The target is a RiboL-PSP-HEPN domain-containing protein from Morganellaceae.

Target sequence: MIADHIPEKEKIVMFEFMYAYARLEYCLKLKIKDQTRQTEGKNARADWGKFISDNKKIITYKDIPAGKELFDLKPKKQVFGNAGWVDINDTKNELNNIVTALKAVRNNLFHGGKELEHGFDYSPRNMKLISTSLNVIHQIIKFLKWEEDFLPIH

Starting minibinder: SEYYPISFTMFAKAMLAKEKAISIDDLEPEDLKKYIKDNYDKIEKAFLPFYKAMNKYIRKKNGQ

A model of the two together, with the target as the first chain:
Amino acid sequence: MIADHIPEKEKIVMFEFMYAYARLEYCLKLKIKDQTRQTEGKNARADWGKFISDNKKIITYKDIPAGKELFDLKPKKQVFGNAGWVDINDTKNELNNIVTALKAVRNNLFHGGKELEHGFDYSPRNMKLISTSLNVIHQIIKFLKWEEDFLPIH
Amino acid sequence: SEYYPISFTMFAKAMLAKEKAISIDDLEPEDLKKYIKDNYDKIEKAFLPFYKAMNKYIRKKNGQ
């Protein structure tokens, strides 16, 4: 019902982003050095903190140009509770900046506070954020050579 | 392939997080399991238009 107002091409991009984000988290679960979390697979969470810590000196804006592009688009972080939206911080850790921006886009997919039953916040800006985020995910996967685990063969 | 279950779960997470007014990253696995069990039809209703659009796109691309 709510999706009826979203063009078919943009539904595809939204779906691709959600799927790619889930696949990236699956890759994090497989590739993180802490094997105990991987052997507990179904209950393990992707450890984004360890991902950033392990790779902060390896993955930079130069390696992931879409990451810089995404950060410069300034996606806002929703502050839950009684606060609205805040800017994401610019830190010296470029990978942290990229992941923070990516998570902000992912967490804002469904519009909050609007009573919409299944309210994707559809706008040209949100579509740019989503498409850029998808590029970020693909560039990370390519840089780390995780394609075999990321994509089931289509 | 786990294409359908993975994408369905992402929709469920986003919907539950919205309803609880918390970050997706703060969801408890047990709350998600209960939410999916209790709200399957609602989640599917939101999910299917996107899934169908993607399948149509994949079919067209592979048919070229």

All structures and binding outcomes here are computed predictions, and none comes from a laboratory measurement.

## Mutant 1

Problem: The starting minibinder is the first working design. Its loop residue Asp25 forms salt bridges with target Lys103 and Arg106, and its Pro49, in helix 2, rests against target Ala3. What do D25W and P49W do together?

Solution: The mutant ranks far worse, with no reliable binding pose. Lost charge or added bulk could be responsible.

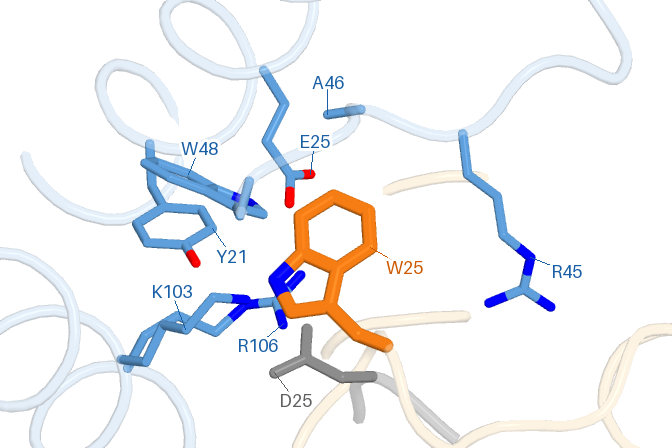
D25W overlaid on the earlier pose, with the old side chain gray, the new one orange, and target residues including Lys103 and Arg106 blue. Dashes in these pictures mark polar contacts in a single prediction; some don't hold up in repeat predictions, and the text doesn't count them.

## Mutant 2

Problem: Binder Asp25 also makes a backbone hydrogen bond to target Arg45 and sits near the like-charged target Glu25. How does D25I alone fare?

Solution: It is a far poorer predicted binder and cannot be placed confidently. The salt bridges, which isoleucine cannot make, probably outweigh any repulsion.

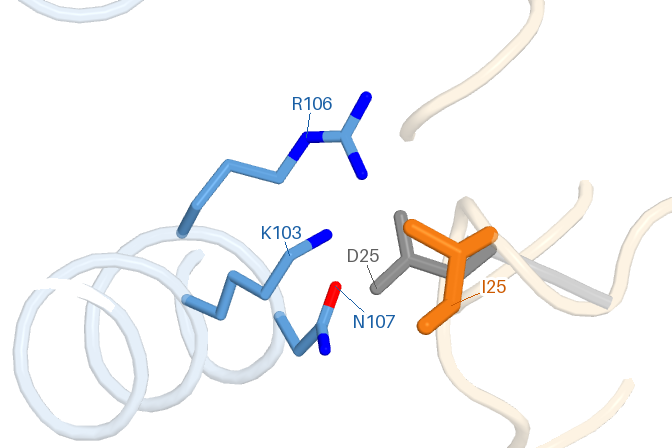
D25I overlaid on the earlier pose, beside target Lys103, Arg106 and Asn107.

## Mutant 3

Problem: What happens when P49V alone replaces the helix 2 proline touching target Ala3?

Solution: Predicted binding is far weaker, and no dependable pose emerges. That modest contact hardly explains the loss, so proline's rigid ring may help shape the helix.

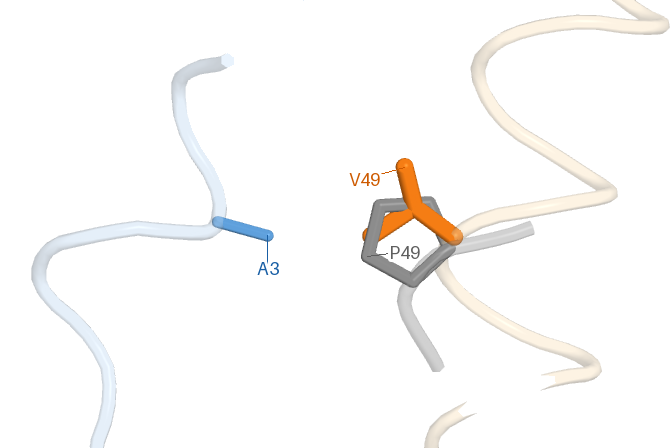
P49V overlaid on the earlier pose, beside target Ala3.

## Mutant 4

Problem: Binder Tyr57, in helix 2, lies against target Ile12. What does Y57I do?

Solution: This mutant is far inferior by the score, and its placement is uncertain. A shorter, branched side chain may fail to cover the surface that the ring reaches.

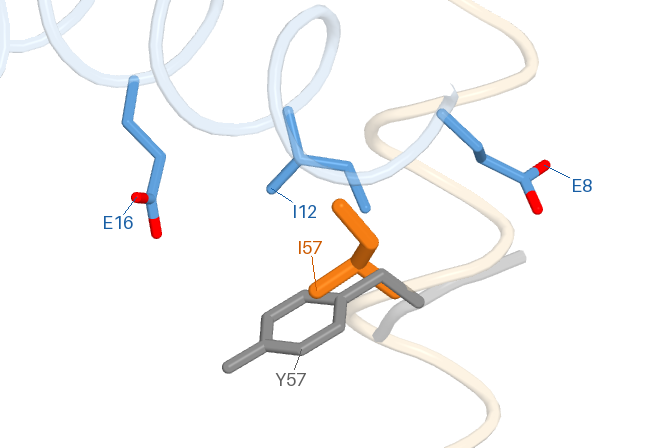
Y57I overlaid on the earlier pose, near target Glu8, Ile12 and Glu16.

## Mutant 5

Problem: Binder Tyr3, in helix 1, touches target Phe15 and Tyr19, while binder Tyr57 meets target Ile12. How does Y3I with Y57V compare?

Solution: It ranks far worse and lacks a trustworthy pose. This fits a need for the ring at binder position 57, but the separate effect of Y3I is unknown.

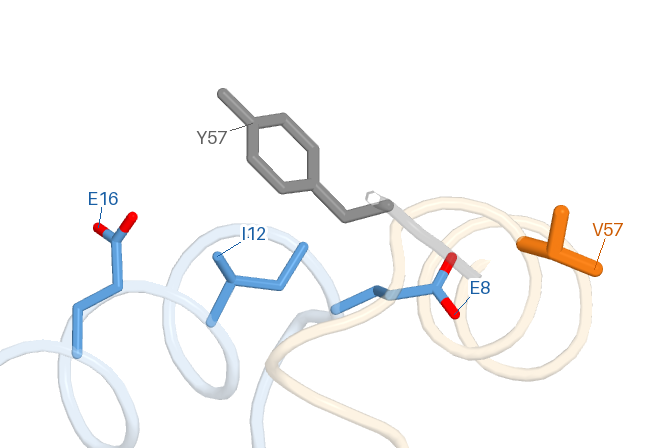
Y57V overlaid on the earlier pose, near target Glu8, Ile12 and Glu16.

## Mutant 6

Problem: Binder Lys18, in helix 1, contacts target Phe110 and His111 and hydrogen-bonds to the former's backbone. Ala21, in the binder's loop, grazes target Phe80. What follows from K18Q with A21G?

Solution: The mutant is a better predicted binder and becomes the working design. Gln18 lies against target Phe110 and Gly113 without the hydrogen bond, Gly21 still grazes target Phe80, and binder Phe47 leaves target Phe15. These contacts do not explain the gain, and neither edit can yet take the credit.

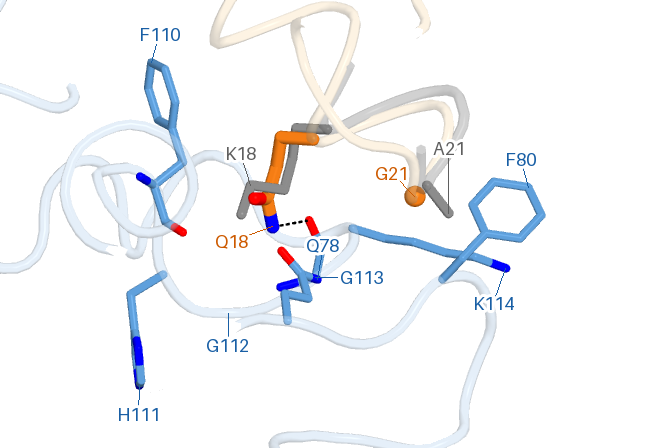
K18Q and A21G, with target residues including Phe80, Phe110, His111 and Gly113.

## Mutant 7

Problem: Binder Phe11, in helix 1, nestles among target Phe15, Met18 and Phe120. What is the effect of adding a hydroxyl through F11Y?

Solution: The mutant is predicted to bind far more weakly, with no reliable pose. This hydrophobic patch probably accommodates a polar group poorly.

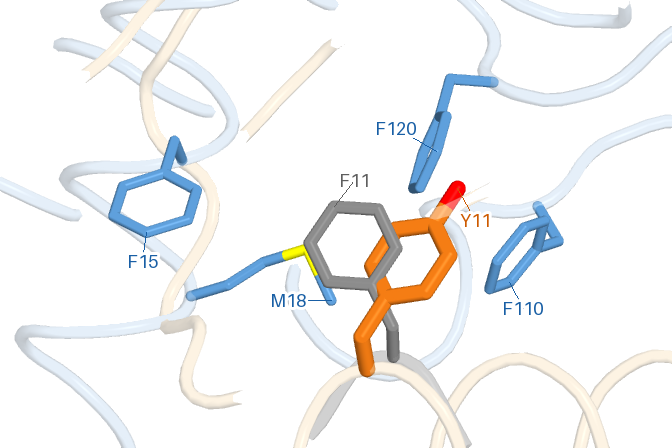
F11Y overlaid on the earlier pose, among target Phe15, Met18, Phe110 and Phe120.

## Mutant 8

Problem: Binder Met54, in helix 2, touches target Phe15 and Glu16. How does M54F fare?

Solution: It is superior by the score and is carried forward. Phe54 keeps the same partners, binder Phe47 regains target Phe15, and binder Lys56 loses its salt bridge to target Glu8. A rigid ring plausibly fits against target Phe15 better than flexible methionine does.

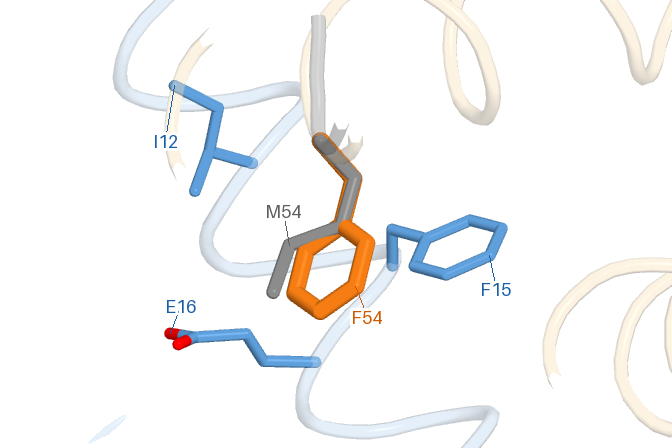
M54F beside target Ile12, Phe15 and Glu16.

## Mutant 9

Problem: Binder Gln18 now rests on target Phe110. What happens when Q18K restores the lysine?

Solution: The rank is about the same, so Gln18 stays. Lysine also touches target Phe110, without its former hydrogen bond. This hints that A21G mattered in mutant 6, perhaps by relaxing the loop, although the background has since changed.

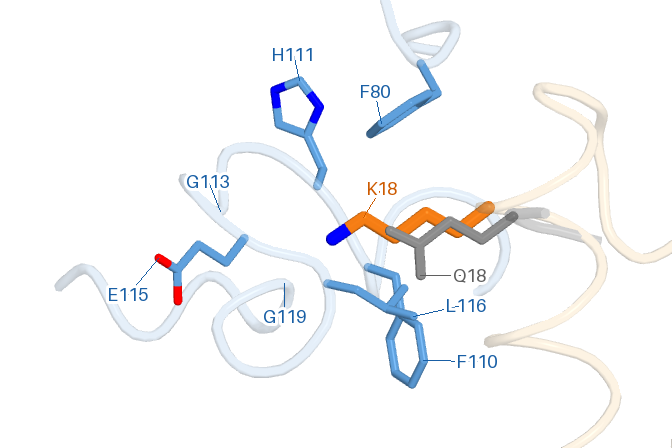
Q18K near target Phe110, His111 and Gly113.

## Mutant 10

Problem: Binder Glu2, in helix 1, forms a salt bridge with target Arg23. What does E2N do?

Solution: Predicted binding hardly changes, and the edit is not kept. Asn2 loses the bridge and only brushes target Tyr19, suggesting that the charge pair adds little.

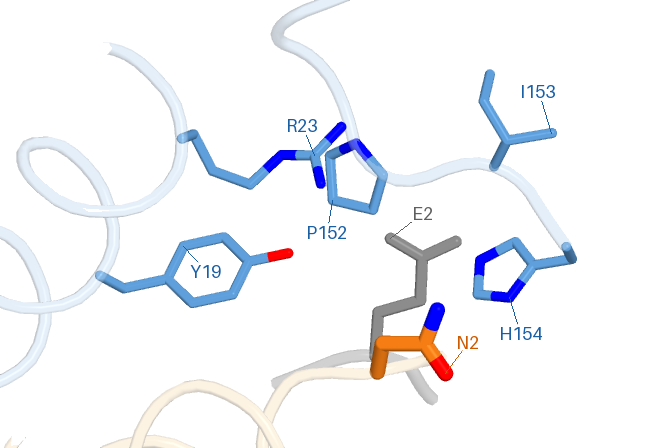
E2N near target Tyr19, Arg23 and Pro152.

## Mutant 11

Problem: E2Q removes the same charge opposite target Arg23 but preserves side-chain length. How does it compare?

Solution: It is about level by the score, and binder Glu2 remains. Gln2 makes no lasting target contact, which again suggests a dispensable bridge.

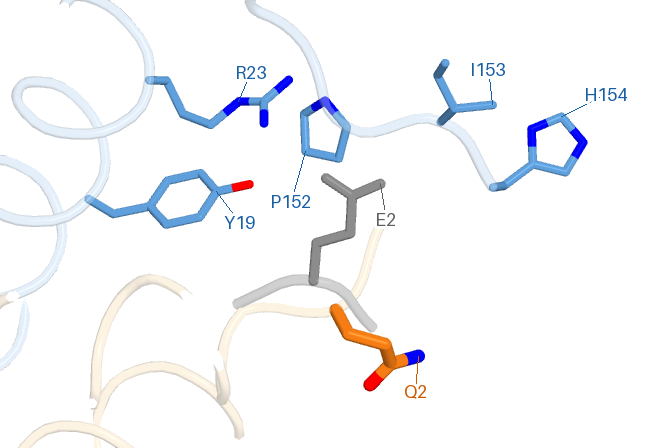
E2Q near target Tyr19, Arg23 and Pro152.

## Mutant 12

Problem: Ile24, in the binder's loop, leans on target Arg106, and binder Pro49 meets target Ala3. What comes of I24Y with P49Q?

Solution: The result is a far poorer predicted binder with no convincing pose. Given mutant 3, losing proline may be enough, though tyrosine could also crowd the loop.

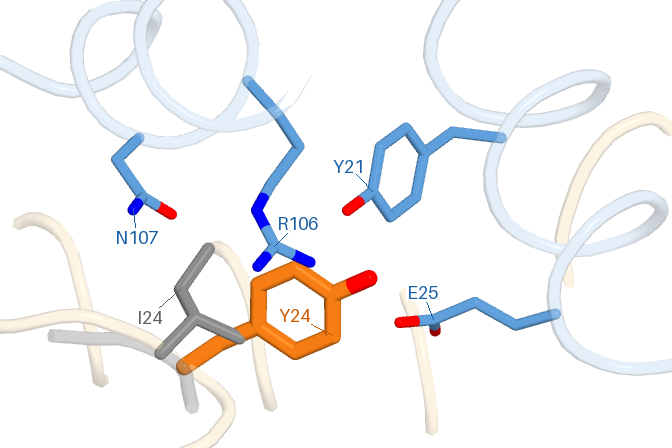
I24Y overlaid on the earlier pose, near target Tyr21, Glu25, Arg106 and Asn107.

## Mutant 13

Problem: Binder Phe47, in helix 2, contacts target Phe15. What is the effect of F47M?

Solution: The mutant ranks about the same and is set aside. Met47 has no consistent target contact, while binder Glu2 gains a hydrogen bond to target Tyr19. The ring seems to contribute little.

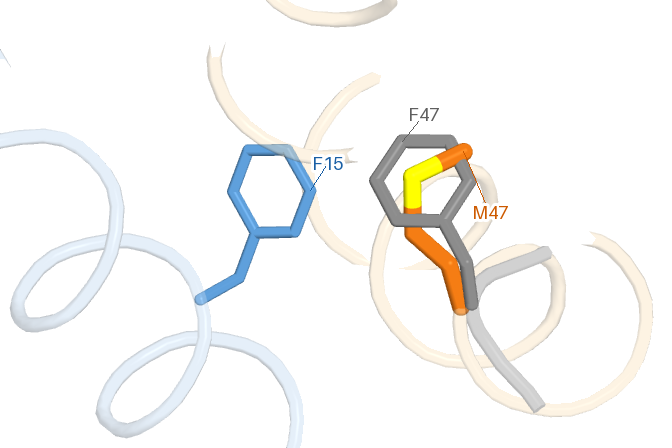
F47M beside target Phe15.

## Mutant 14

Problem: In the binder's helix 2, Pro29 grazes target Arg45 and Tyr51 rests on target Phe15. How do P29D and Y51F fare together?

Solution: Predicted binding is much the same, and neither edit is kept. Asp29 forms salt bridges with target Arg37 and Arg45 and a hydrogen bond with target Asn43, while Phe51 retains target Phe15. The new polar contacts may only repay the cost of displacing water, or the edits may offset each other.

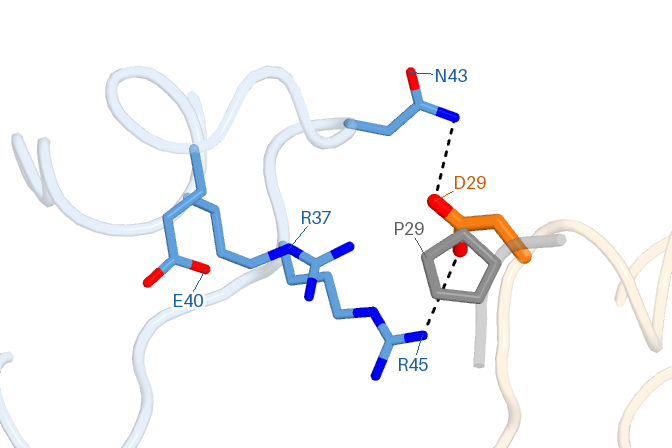
P29D among target Arg37, Glu40, Asn43 and Arg45.

## Mutant 15

Problem: With Phe54 in the working design, binder Phe11 touches target Met18 and Phe110. What does F11Y do here?

Solution: It ranks worse, so phenylalanine stays. Tyr11 keeps target Phe110 but loses target Met18. In both backgrounds, the hydroxyl appears ill-suited to this nonpolar patch.

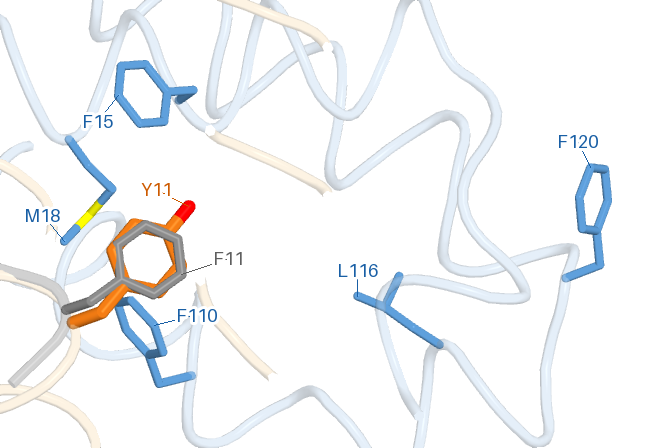
F11Y among target Phe15, Met18, Phe110 and Phe120.

## Mutant 16

Problem: Binder Met10, in helix 1, lies against target Met18 and Arg106. What follows from M10E?

Solution: The mutant is predicted to bind more tightly and becomes the working design. Glu10 touches target Met18 and Ala22 and forms a salt bridge with target Arg106. Keeping the packing while adding a complementary charge probably outweighs the new proximity of binder Lys13 to that arginine.

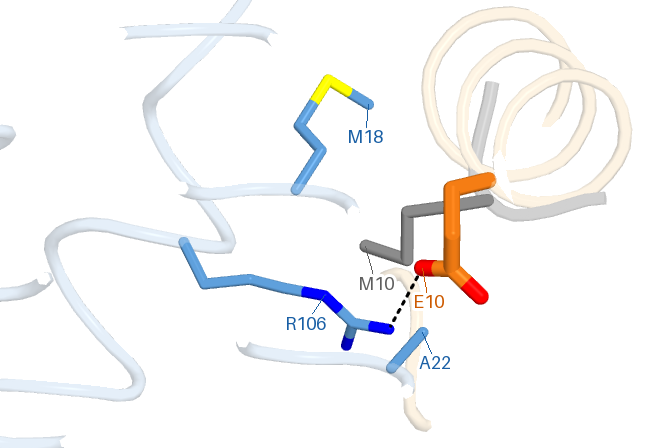
M10E beside target Met18, Ala22 and Arg106.

## Mutant 17

Problem: Binder Ala53, in helix 2, sits against target Glu8 and Lys11. How does A53V compare?

Solution: It is roughly equal by the score, so alanine remains. Val53 touches target Glu8 and Ile12, and binder Tyr3 loses target Phe15. The extra bulk seems merely to trade contacts.

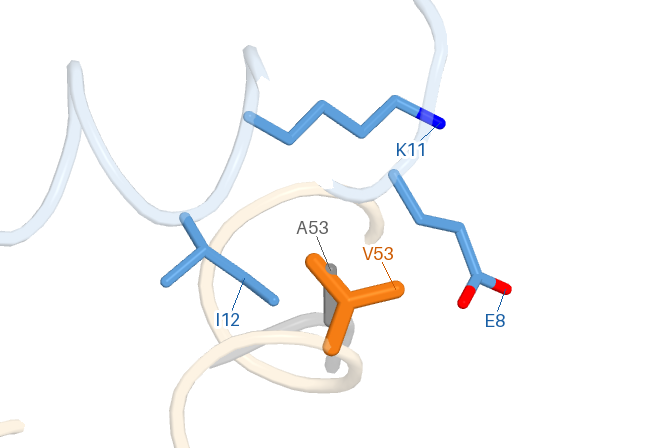
A53V near target Glu8, Lys11 and Ile12.

## Mutant 18

Problem: Binder Ile24 leans on target Arg106, while Ala46, in the binder's helix 2, has no regular target contact. What do I24T and A46R do together?

Solution: The mutant ranks far worse and is dropped. Thr24 loses its hold on the target, Arg46 hydrogen-bonds to the backbone of target Gly113, and the binder shifts. Helix 2 gains contacts with target Phe15, Met18 and Tyr19, while helix 1 loses contacts with target Phe15, Tyr19 and Arg23. Either edit could drive the shift.

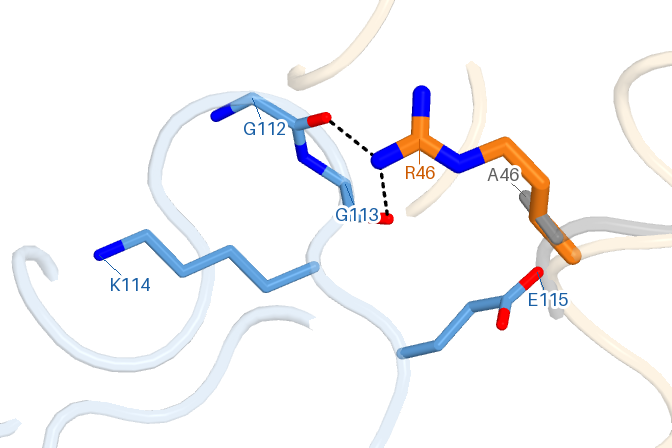
A46R near target Gly112, Gly113, Lys114 and Glu115, with the old binder overlaid on the new pose.

## What the target wants

The overall best is mutant 16, carrying M10E, K18Q, A21G and M54F. It ranks far better than the start, and its interface is confidently predicted.

Final sequence: SEYYPISFTEFAKAMLAQEKGISIDDLEPEDLKKYIKDNYDKIEKAFLPFYKAFNKYIRKKNGQ

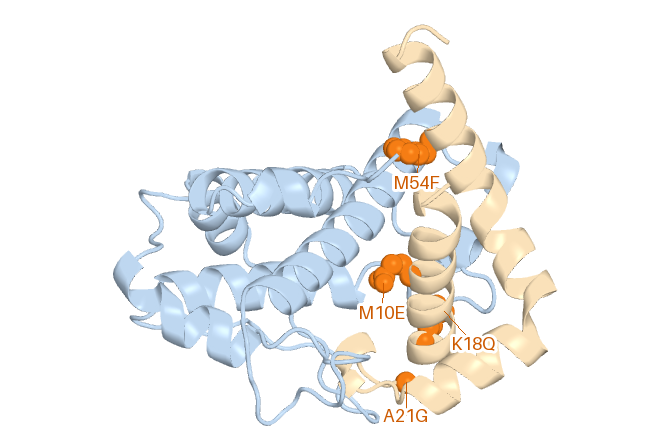
The whole final complex, with the target pale blue, the binder pale orange and side chains that differ from the start as orange spheres.

The predictions favor acidic side chains facing the target's basic patch: binder Asp25 for target Lys103 and Arg106, and binder Glu10 for that same arginine. They also favor aromatic rings on its hydrophobic surface, with binder Phe11 on target Met18, binder Phe54 on target Phe15 and binder Tyr57 on target Ile12.

Elsewhere in the binder, they support keeping Pro49 and, tentatively, Gly21. Retaining Tyr3 and Ile24 is prudent, although neither is edited alone. Binder positions 2, 18, 29, 47, 51 and 53 tolerate the edits tried, so an extra contact, even a salt bridge, need not improve predicted binding.

The predictions disfavor a hydroxyl on the ring at binder position 11, a hydrophobic residue at 25, a replacement for proline at 49 and a short, branched side chain at 57.